The target is a cadherin domain of human protocadherin gamma-B6.

Target sequence: EPIRYSIPEELAKGSVVGNLAKDLGLSVLDVSARKLRVSAEKLHFSVDAESGDLLVKNRIDREQICKERRRCELQLEAVVENPLNIFHVIVVIEDVNDHAPQF

Starting nanobody, numbered sequentially along the chain like the target: EVQLVESGGGLVQAGGSLRLSCAASGFTISTSVSYWYRQAPGKEREWVAAINYRGKINYADSVKGRFTISRDNSKNTVYLQMNSLKPEDTAVYYCNVLVMGLGGNNKFYWGQGTQVTVSS

Structure prediction before any mutation:
């Protein structure tokens, strides 16, 4: 069952997507000891080694990544070792220009 | 129910200052990620500033050194202090908050916006 995060587009490098380690049931000590990392298409995301947060690595440009697609989802795999486990993570990138401010 | 209410906009002369507030209800701002966006007439909405639940702050290059984002957890409110305002800063400013869910099911919310007009 994949972990899902929703973030707005155009977030700067270093912006938090979510607390990945916590959501996987890992302690902050597990982050380094088990080498928690993500396989991210085009390296858009990284894991902060101290906190286990999933961070934006490069500014998110929804139009460049998802082009014409109505739903912009990036699929990632979170990987840990000792033992090896792979987790599915989905990051939904919301278009800030398509929505009225009154939701 | 989650609600975000912006306030503090208005008309100000170039070089002046304004402080925007985003009062939150229905969740705790200190455990969320808060953003400010703005939208000038005829332009796309653009990101301005962010403060995360660990206190890390980021700004768009166009506002660095002039704008300051901050948070008052006792009032459940996020602020944007805007100094040295320019006519180019004229826009509707929106509060946007990413509310963390259980097991990673976060959700973001938008306020209604507050108008900032900077006259020359």
């Amino acid at each position: 069952e994949p972990i899902r995060y929703s973030i707005p587009e155009e977030l700067a490098k270093g912006s938090v997507v979510g607390n990945l380690a916590k959501d996987l049931g890992l302690s902050v000590l597990d982050v380094s000891a088990r080498k928690l990392r993500v396989s991210a298409e085009k390296l858009h995301f990284s894991v902060d080694a101290e906190s286990g947060d999933l961070l934006v690595k490069n500014r998110i440009d929804r139009e460049q990544i998802c082009k014409e697609r109505r739903r912009c989802e990036l699929q990632l795999e979170a990987v840990v070792e000792n033992p090896l486990n792979i987790f599915h993570v989905i990051v939904v990138i919301e278009d800030v220009n398509d929505h009225a401010p009154q939701f | 129910e989650v609600q975000l209410v912006e306030s503090g906009g208005g008309l100000v002369q170039a070089g002046g200052s304004l402080r925007l507030s985003c009062a939150a209800s229905g969740f705790t701002i200190s455990t969320s990620v808060s953003y400010w966006y703005r939208q000038a007439p005829g332009k796309e909405r653009e990101w301005v500033a962010a403060i995360n639940y660990r206190g890390k702050i980021n700004y768009a290059d166009s506002v660095k050194g002039r704008f300051t984002i901050s948070r008052d957890n006792s009032k459940n409110t996020v602020y944007l202090q805007m100094n040295s305002l320019k006519p180019e800063d004229t826009a509707v400013y929106y509060c946007n908050v990413l509310v963390m869910g259980l097991g990673g099911n976060n959700k973001f919310y938008w306020g209604q916006g507050t108008q900032v007009t900077v006259s020359s």

All structures and outcomes described here are computed rather than measured, and real binding may differ.

The first mutant changes the binder's CDR3 with Asn96 to Lys and Asn106 to Ser. Asn96 grazes target Pro8, while Asn106 rests on target Tyr5 and hydrogen-bonds to the backbone of Ser6 and Val17. Set against the starting design, which serves as the baseline, its predicted binding is far inferior. No reliable pose emerges, so the loss cannot be assigned to either replacement.

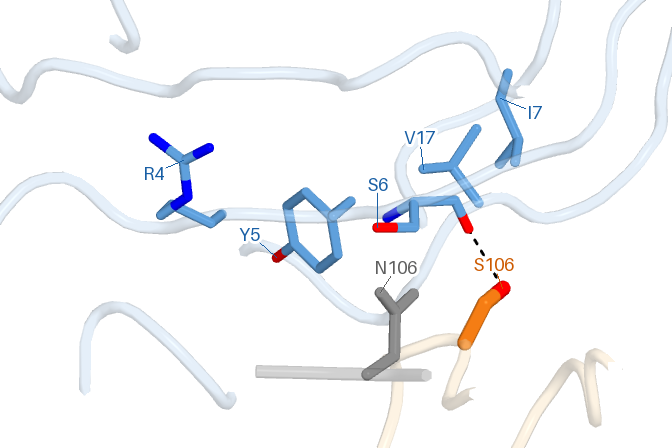
Asn106 to Ser near target Tyr5, Ser6 and Val17, with the old side chain gray, the new one orange and target residues blue. Each close-up shows one of several predicted models, with close polar atoms joined by dashes; the text goes by what most predictions agree on, which may be fewer bonds.

The next mutant combines Tyr35 to Trp in CDR1, where the tyrosine lies against target Leu11, with Asn96 to Asp beside target Pro8. The complex is likely much looser than with the baseline, and its arrangement is uncertain. A larger ring or a charge next to these nonpolar residues could each be responsible.

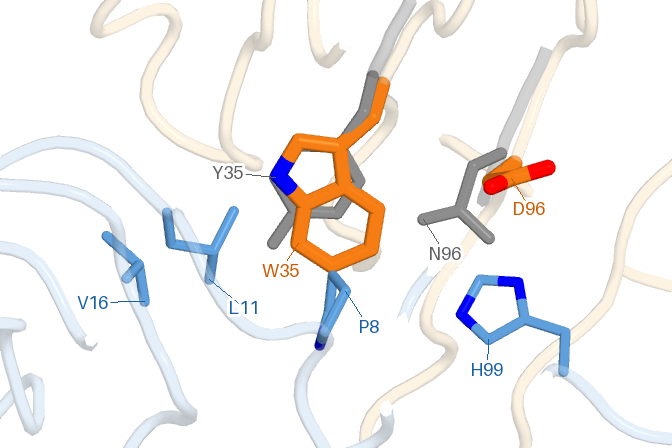
Tyr35 to Trp and Asn96 to Asp, with target Pro8, Leu11, Val16 and His99.

Phe108 to Met replaces a CDR3 ring that contacts target Ser6, Ile7 and Glu94. With this mutant, the binder is predicted to hold the target more tightly. Methionine keeps Ile7 and Glu94 and reaches Pro8, while binder Tyr53 gains a hydrogen bond to the backbone of target Asn19. A flexible nonpolar chain may follow this strand better than a rigid ring. Met108 enters the baseline.

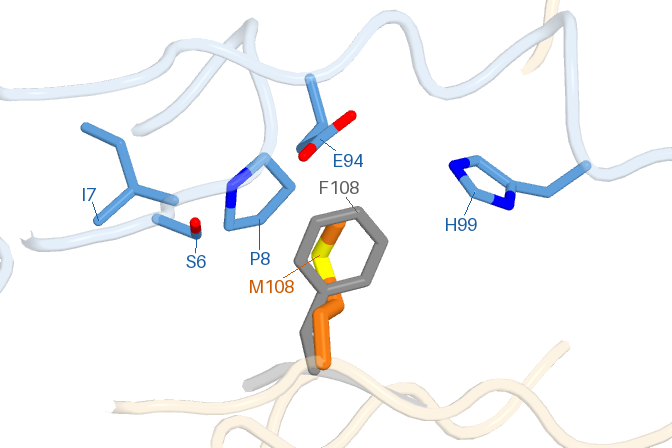
Phe108 to Met, with target Ser6, Ile7, Pro8 and Glu94.

In CDR2, Asn58 to Leu alters a residue at the fringe of the target loop formed by Lys13, Gly14 and Ser15. The mutant's affinity is estimated to be far below that of the baseline. It has no dependable pose, and the asparagine's faint contacts do not explain so large an effect.

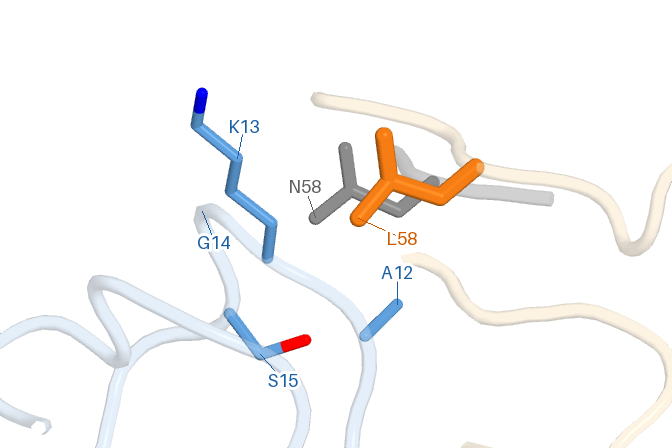
Asn58 to Leu beside target Ala12 through Ser15.

Asn58 to Asp, beside the same loop, is paired with Met108 to His, where methionine covers target Ile7, Pro8 and Glu94. The modelled association seems to deteriorate sharply, leaving the binder's placement unresolved. A polar ring may suit Ile7 and Pro8 poorly, but the new charge at 58 could also matter.

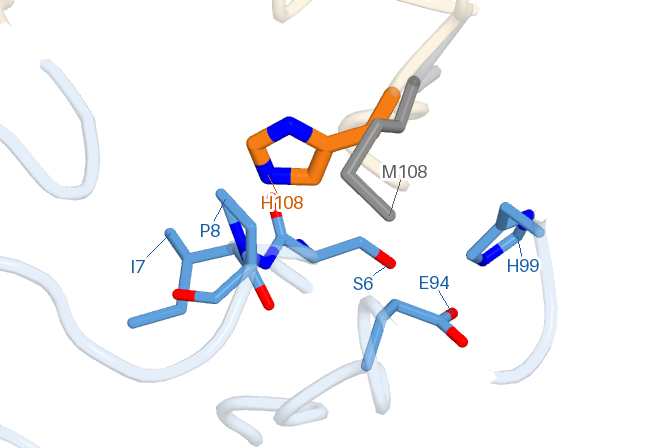
Met108 to His, laid onto the earlier design's pose, with target Ile7, Pro8 and Glu94.

Asn52 to Asp puts a charge on a CDR2 residue that leans on target Val16. Compared with the baseline, predicted binding is inferior. Aspartate still meets Val16, but binder Arg54 loses its packing with target Ser51 and Asp53 and gains a salt bridge to Asp48; binder Asn106 also loses packing with target Ser6. The charge may redirect the nearby arginine at a cost in this setting.

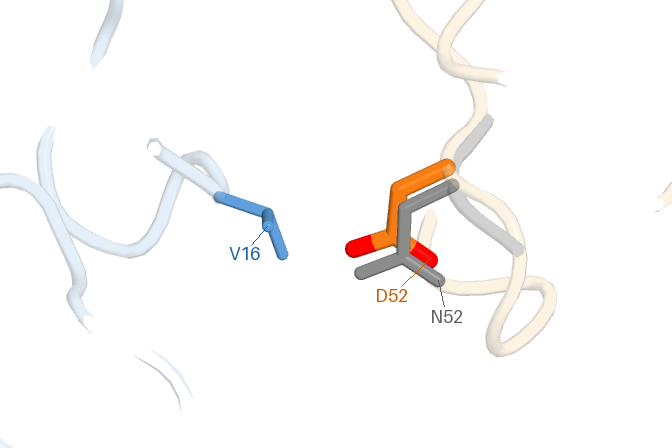
Asn52 to Asp beside target Val16.

Leu98 to Phe enlarges a CDR3 side chain that sits against target Ser6. The resulting complex is likely far looser than the baseline's. No trustworthy pose is obtained, though the ring plausibly lacks room against the target strand.

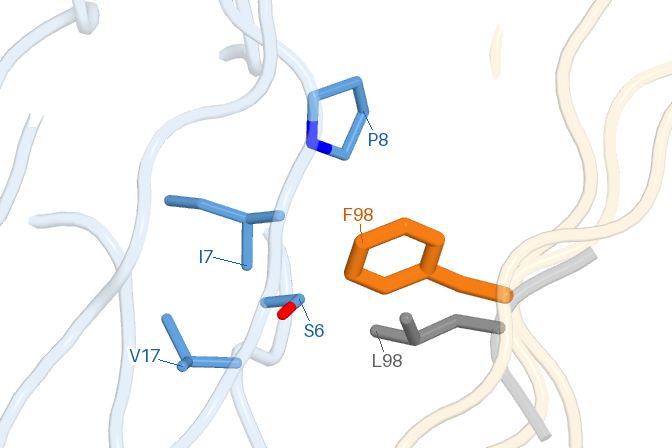
Leu98 to Phe, with target Ser6, Ile7, Pro8 and Val17.

Tyr53 to Gly and Arg54 to Ile come together in CDR2. The tyrosine contacts target Val16, Asn19 and Asp53, hydrogen-bonding to the Asn19 backbone and to Asp53; the arginine lies against Ser51 and forms a salt bridge with Asp53. The binder is expected to bind much more loosely, and finds no settled pose. Neither new residue can supply those polar side-chain interactions, which probably contributes.

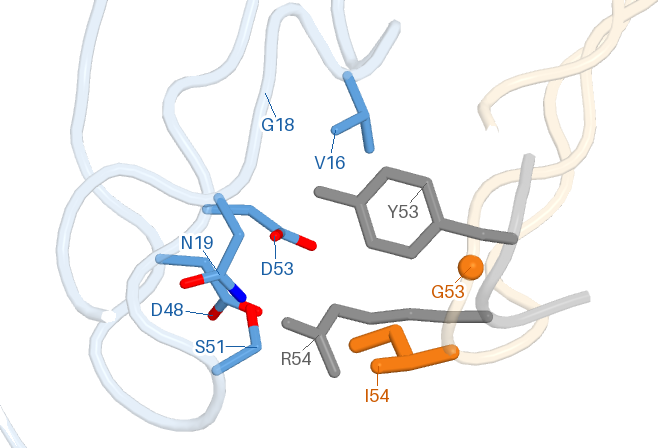
Tyr53 to Gly and Arg54 to Ile, with target Val16, Asn19, Ser51 and Asp53.

Another mutant carries Asn105 to Ser and Asn106 to Tyr in CDR3. Asn105 brushes target Arg4, and Asn106 contacts Tyr5 and Ser6, hydrogen-bonding to the latter's backbone. Estimated affinity is much lower than the baseline's, with no clear binding geometry. Losing the amide that pairs with Ser6 is one possible cause.

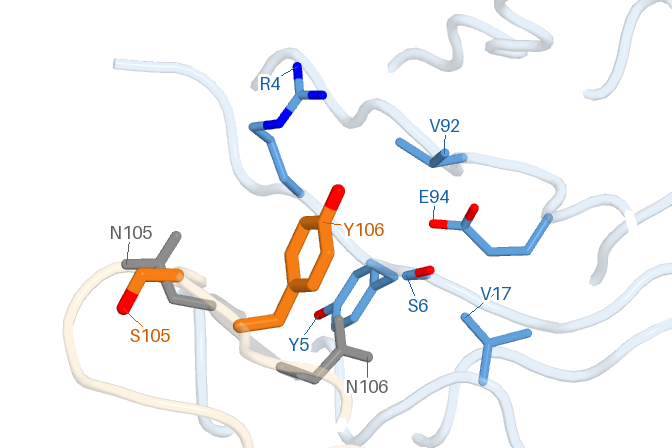
Asn105 to Ser and Asn106 to Tyr, with target Arg4, Tyr5 and Ser6.

Leu98 to Tyr, facing target Ser6, is combined with Gly104 to Gln, where the glycine backbone hydrogen-bonds to Asp23 in a target helix. Association seems to deteriorate greatly in the prediction, and the pose is indeterminate. This fits poor tolerance of a ring at 98, although losing glycine may also distort CDR3.

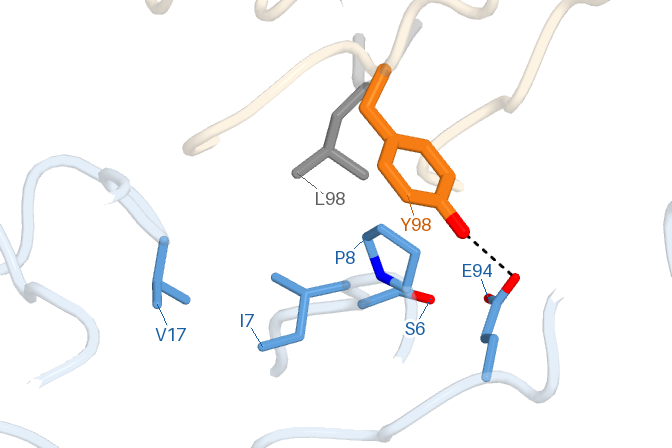
Leu98 to Tyr, with target Ser6, Ile7, Pro8 and Val17.

Asn52 to Asp, against target Val16, returns alongside Leu98 to Ser, against target Ser6. This mutant's computed binding is superior to the baseline's. Asp52 stays on Val16, while Ser98 only skims Ser6. Backbone hydrogen bonds appear between binder Asn105 and target Arg4 and from binder Trp47 to target Glu10. Binder Arg54 trades its packing on target Ser51 and Asp53 for a hydrogen bond to the Gly14 backbone. Since Asp52 alone was unfavorable, the gain probably depends on Ser98, alone or in combination; its small size may let CDR3 settle along the strand. Both replacements join the baseline.

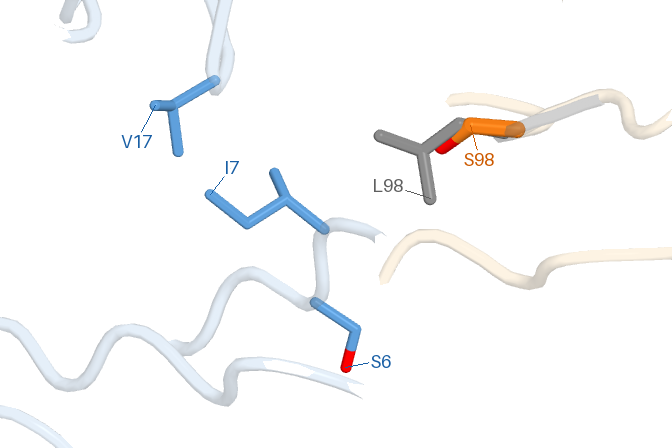
Leu98 to Ser, with target Ser6, Ile7 and Val17.

Arg54 to Tyr is tested with Met108 to His. The arginine now bonds to the backbone of target Gly14, and the methionine spans Ser6, Ile7, Pro8 and Glu94. The complex is likely much looser than with the new baseline. Tyr54 lies against target Ser51 and Asp53. His108 hydrogen-bonds to the Ser6 backbone and retains Pro8, but gives up Ile7 and Glu94, and binder Trp47 loses its bond to target Glu10. The new polar contact may not repay the lost packing, though the replacements cannot be separated.

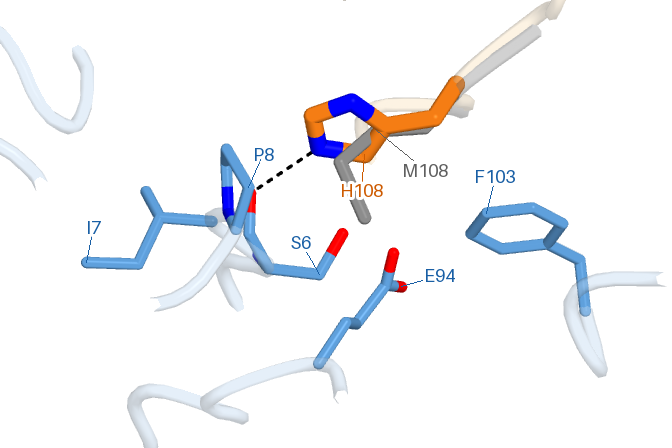
Met108 to His, with target Ser6, Ile7, Pro8 and Glu94.

Asn106 to Tyr, now alone, replaces the amide that touches target Ser6 and bonds to its backbone. The binder is predicted to bind far more loosely. Tyr106 instead contacts target Tyr5 and Asp23, with hydrogen bonds to Asp23 and, through its backbone, to Arg4. Elsewhere, binder Val33, Trp47 and Arg54 lose contacts with target Val16, Glu10 and Gly14, respectively. The ring seems to shift the binder, so that its new contacts come at the expense of established ones.

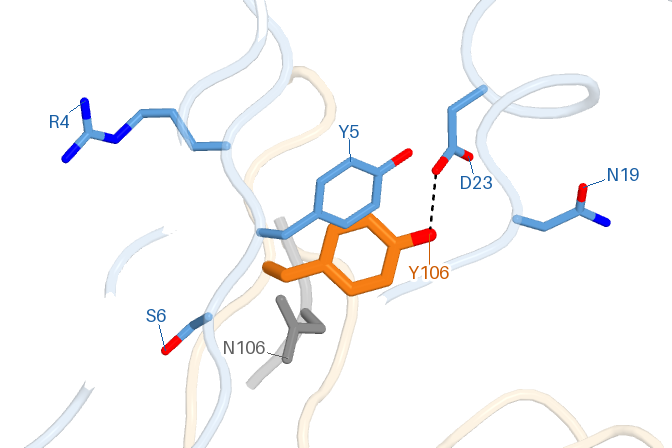
Asn106 to Tyr, with target Arg4, Tyr5, Ser6 and Asp23.

Lys56 to Tyr changes a CDR2 residue in marginal contact with target Gly14. Affinity is estimated to be close to that of the baseline, which is retained. The tyrosine makes no persistent contact with the target, suggesting that this position contributes little at this stage.

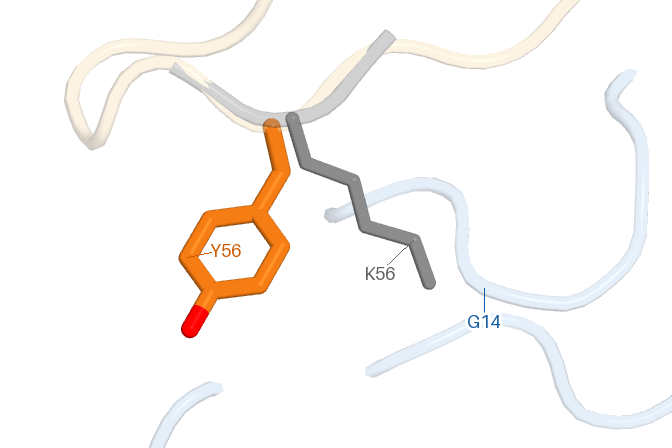
Lys56 to Tyr near target Gly14.

Tyr35 to Lys accompanies Gly103 to Ser in CDR3. The tyrosine covers target Pro8 and Leu11, and the glycine backbone hydrogen-bonds to target Asp23. Predicted association deteriorates markedly, with no convincing pose. Lysine may be a poor partner for the nonpolar patch, and serine may restrict the loop.

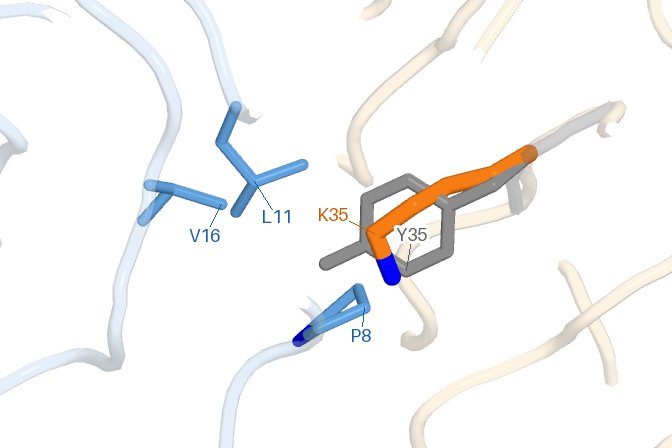
Tyr35 to Lys, laid onto the earlier design's pose, with target Pro8, Leu11 and Val16.

Asn105 to Tyr and Asn106 to His replace the residues that hydrogen-bond to the backbone of target Arg4 and Ser6, respectively. Against the baseline, modelled binding is far inferior, and the binder's position is uncertain. Adjacent rings may disrupt the close fit of CDR3 along this strand.

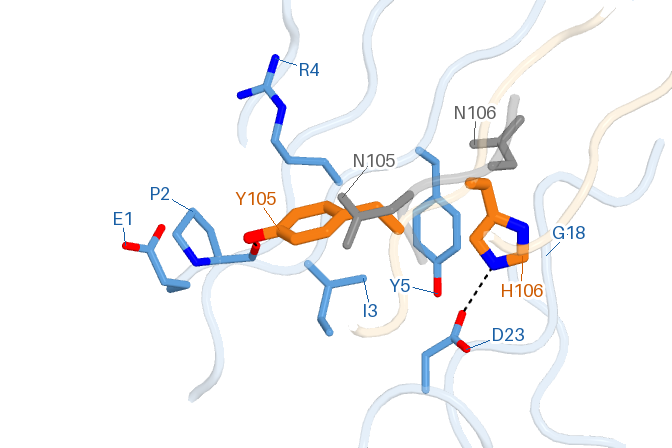
Asn105 to Tyr and Asn106 to His, with target Ile3, Arg4, Tyr5 and Asp23.

Asp52 to Ile, at target Val16, is joined by Gly103 to Trp, at the backbone contact with target Asp23. The complex is likely much looser than the baseline's and has no well-defined pose. Isoleucine might seem a natural partner for valine, but its effect cannot be distinguished from that of a large indole in the glycine-rich loop.

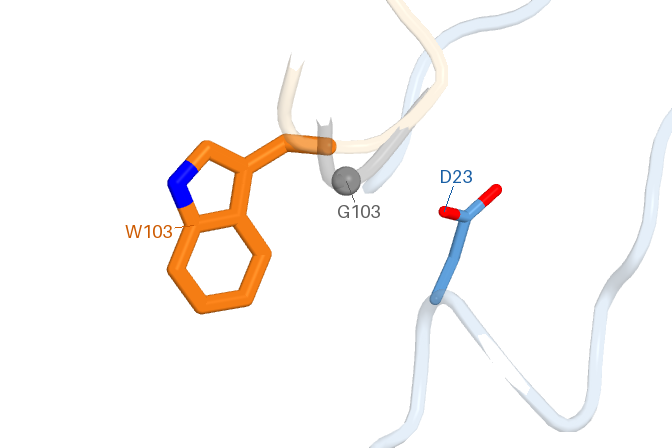
Gly103 to Trp near target Asp23.

Val33 to Ile in CDR1 and Asp52 to Glu in CDR2 each add a carbon to a residue touching target Val16. The binder is expected to bind more tightly. Ile33 remains on Val16, while Glu52 also reaches Ser15 and hydrogen-bonds to the Val16 backbone. Binder Lys56 takes over from Arg54 in bonding to the target Gly14 backbone, and Arg54 returns to target Ser51. The longer side chains may fit this loop more closely, although neither is tested alone. Both are carried into the baseline.

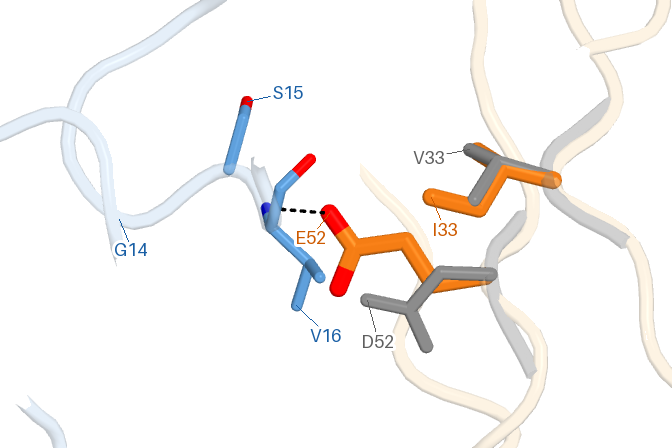
Val33 to Ile and Asp52 to Glu, with target Gly14, Ser15 and Val16.

Gly103 to Asn and Gly104 to Ser add side chains in CDR3, where Gly103 lightly touches target Ile3 and Asp23 and the Gly104 backbone bonds to Asp23. Estimated affinity falls far below the baseline's. Asn103 makes no lasting contact, and Ser104 rests against Ile3 and Asp23. Binder Arg45 gains a hydrogen bond to the target Val96 backbone, but the bonds from binder Asn105 to target Arg4 and from Trp47 to target Glu10 disappear. The loop may need glycine's conformational freedom at one or both positions.

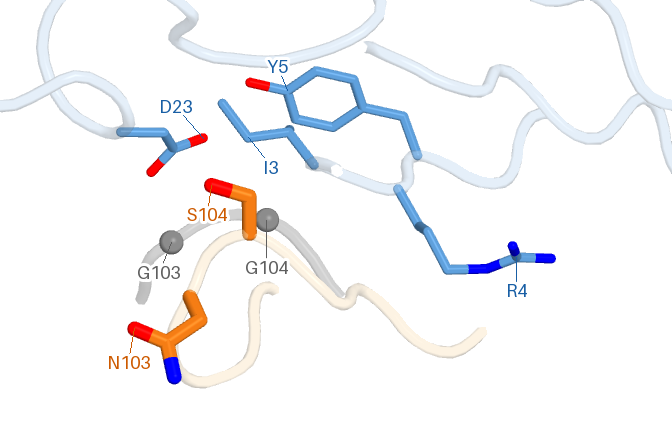
Gly103 to Asn and Gly104 to Ser, with target Ile3, Arg4, Tyr5 and Asp23.

The best design therefore carries Val33 to Ile, Asn52 to Glu, Leu98 to Ser and Phe108 to Met. It is predicted to bind far better than the starting nanobody, through a confidently modelled interface.

Final sequence: EVQLVESGGGLVQAGGSLRLSCAASGFTISTSISYWYRQAPGKEREWVAAIEYRGKINYADSVKGRFTISRDNSKNTVYLQMNSLKPEDTAVYYCNVSVMGLGGNNKMYWGQGTQVTVSS

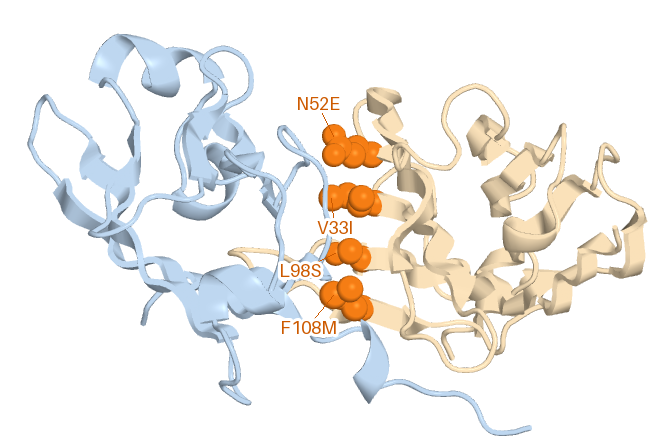
The final complex, with the target pale blue, the binder pale orange and side chains that differ from the start as orange spheres.

Along the target strand from Arg4 to Pro8, the predictions favor a CDR3 that lies close enough to pair with the backbone. This means a small residue at binder position 98, asparagines at 105 and 106, a flexible nonpolar methionine at 108, and glycines at 103 and 104 near target Asp23. Around target Ser15 and Val16, they favor isoleucine at 33 together with glutamate at 52, with Tyr53 and Arg54 offering a hydrogen bond and a salt bridge to target Asp53. Binder Tyr35 covers target Pro8 and Leu11. The framework residues Tyr37, Glu44, Arg45, Trp47 and Trp110, which are never varied, extend the interface across target Pro8 to Ala12 and around Val96 and Asn97.

The clearest things to avoid, according to single replacements, are an aromatic ring at 98 or 106, leucine at 58, and aspartate at 52 while 98 remains leucine. Histidine at 108 and replacements of Tyr35, Tyr53, Arg54, Asn96, Asn105 or the glycines at 103 and 104 also accompany weaker predicted binding, but only in pairs, so their individual costs remain uncertain.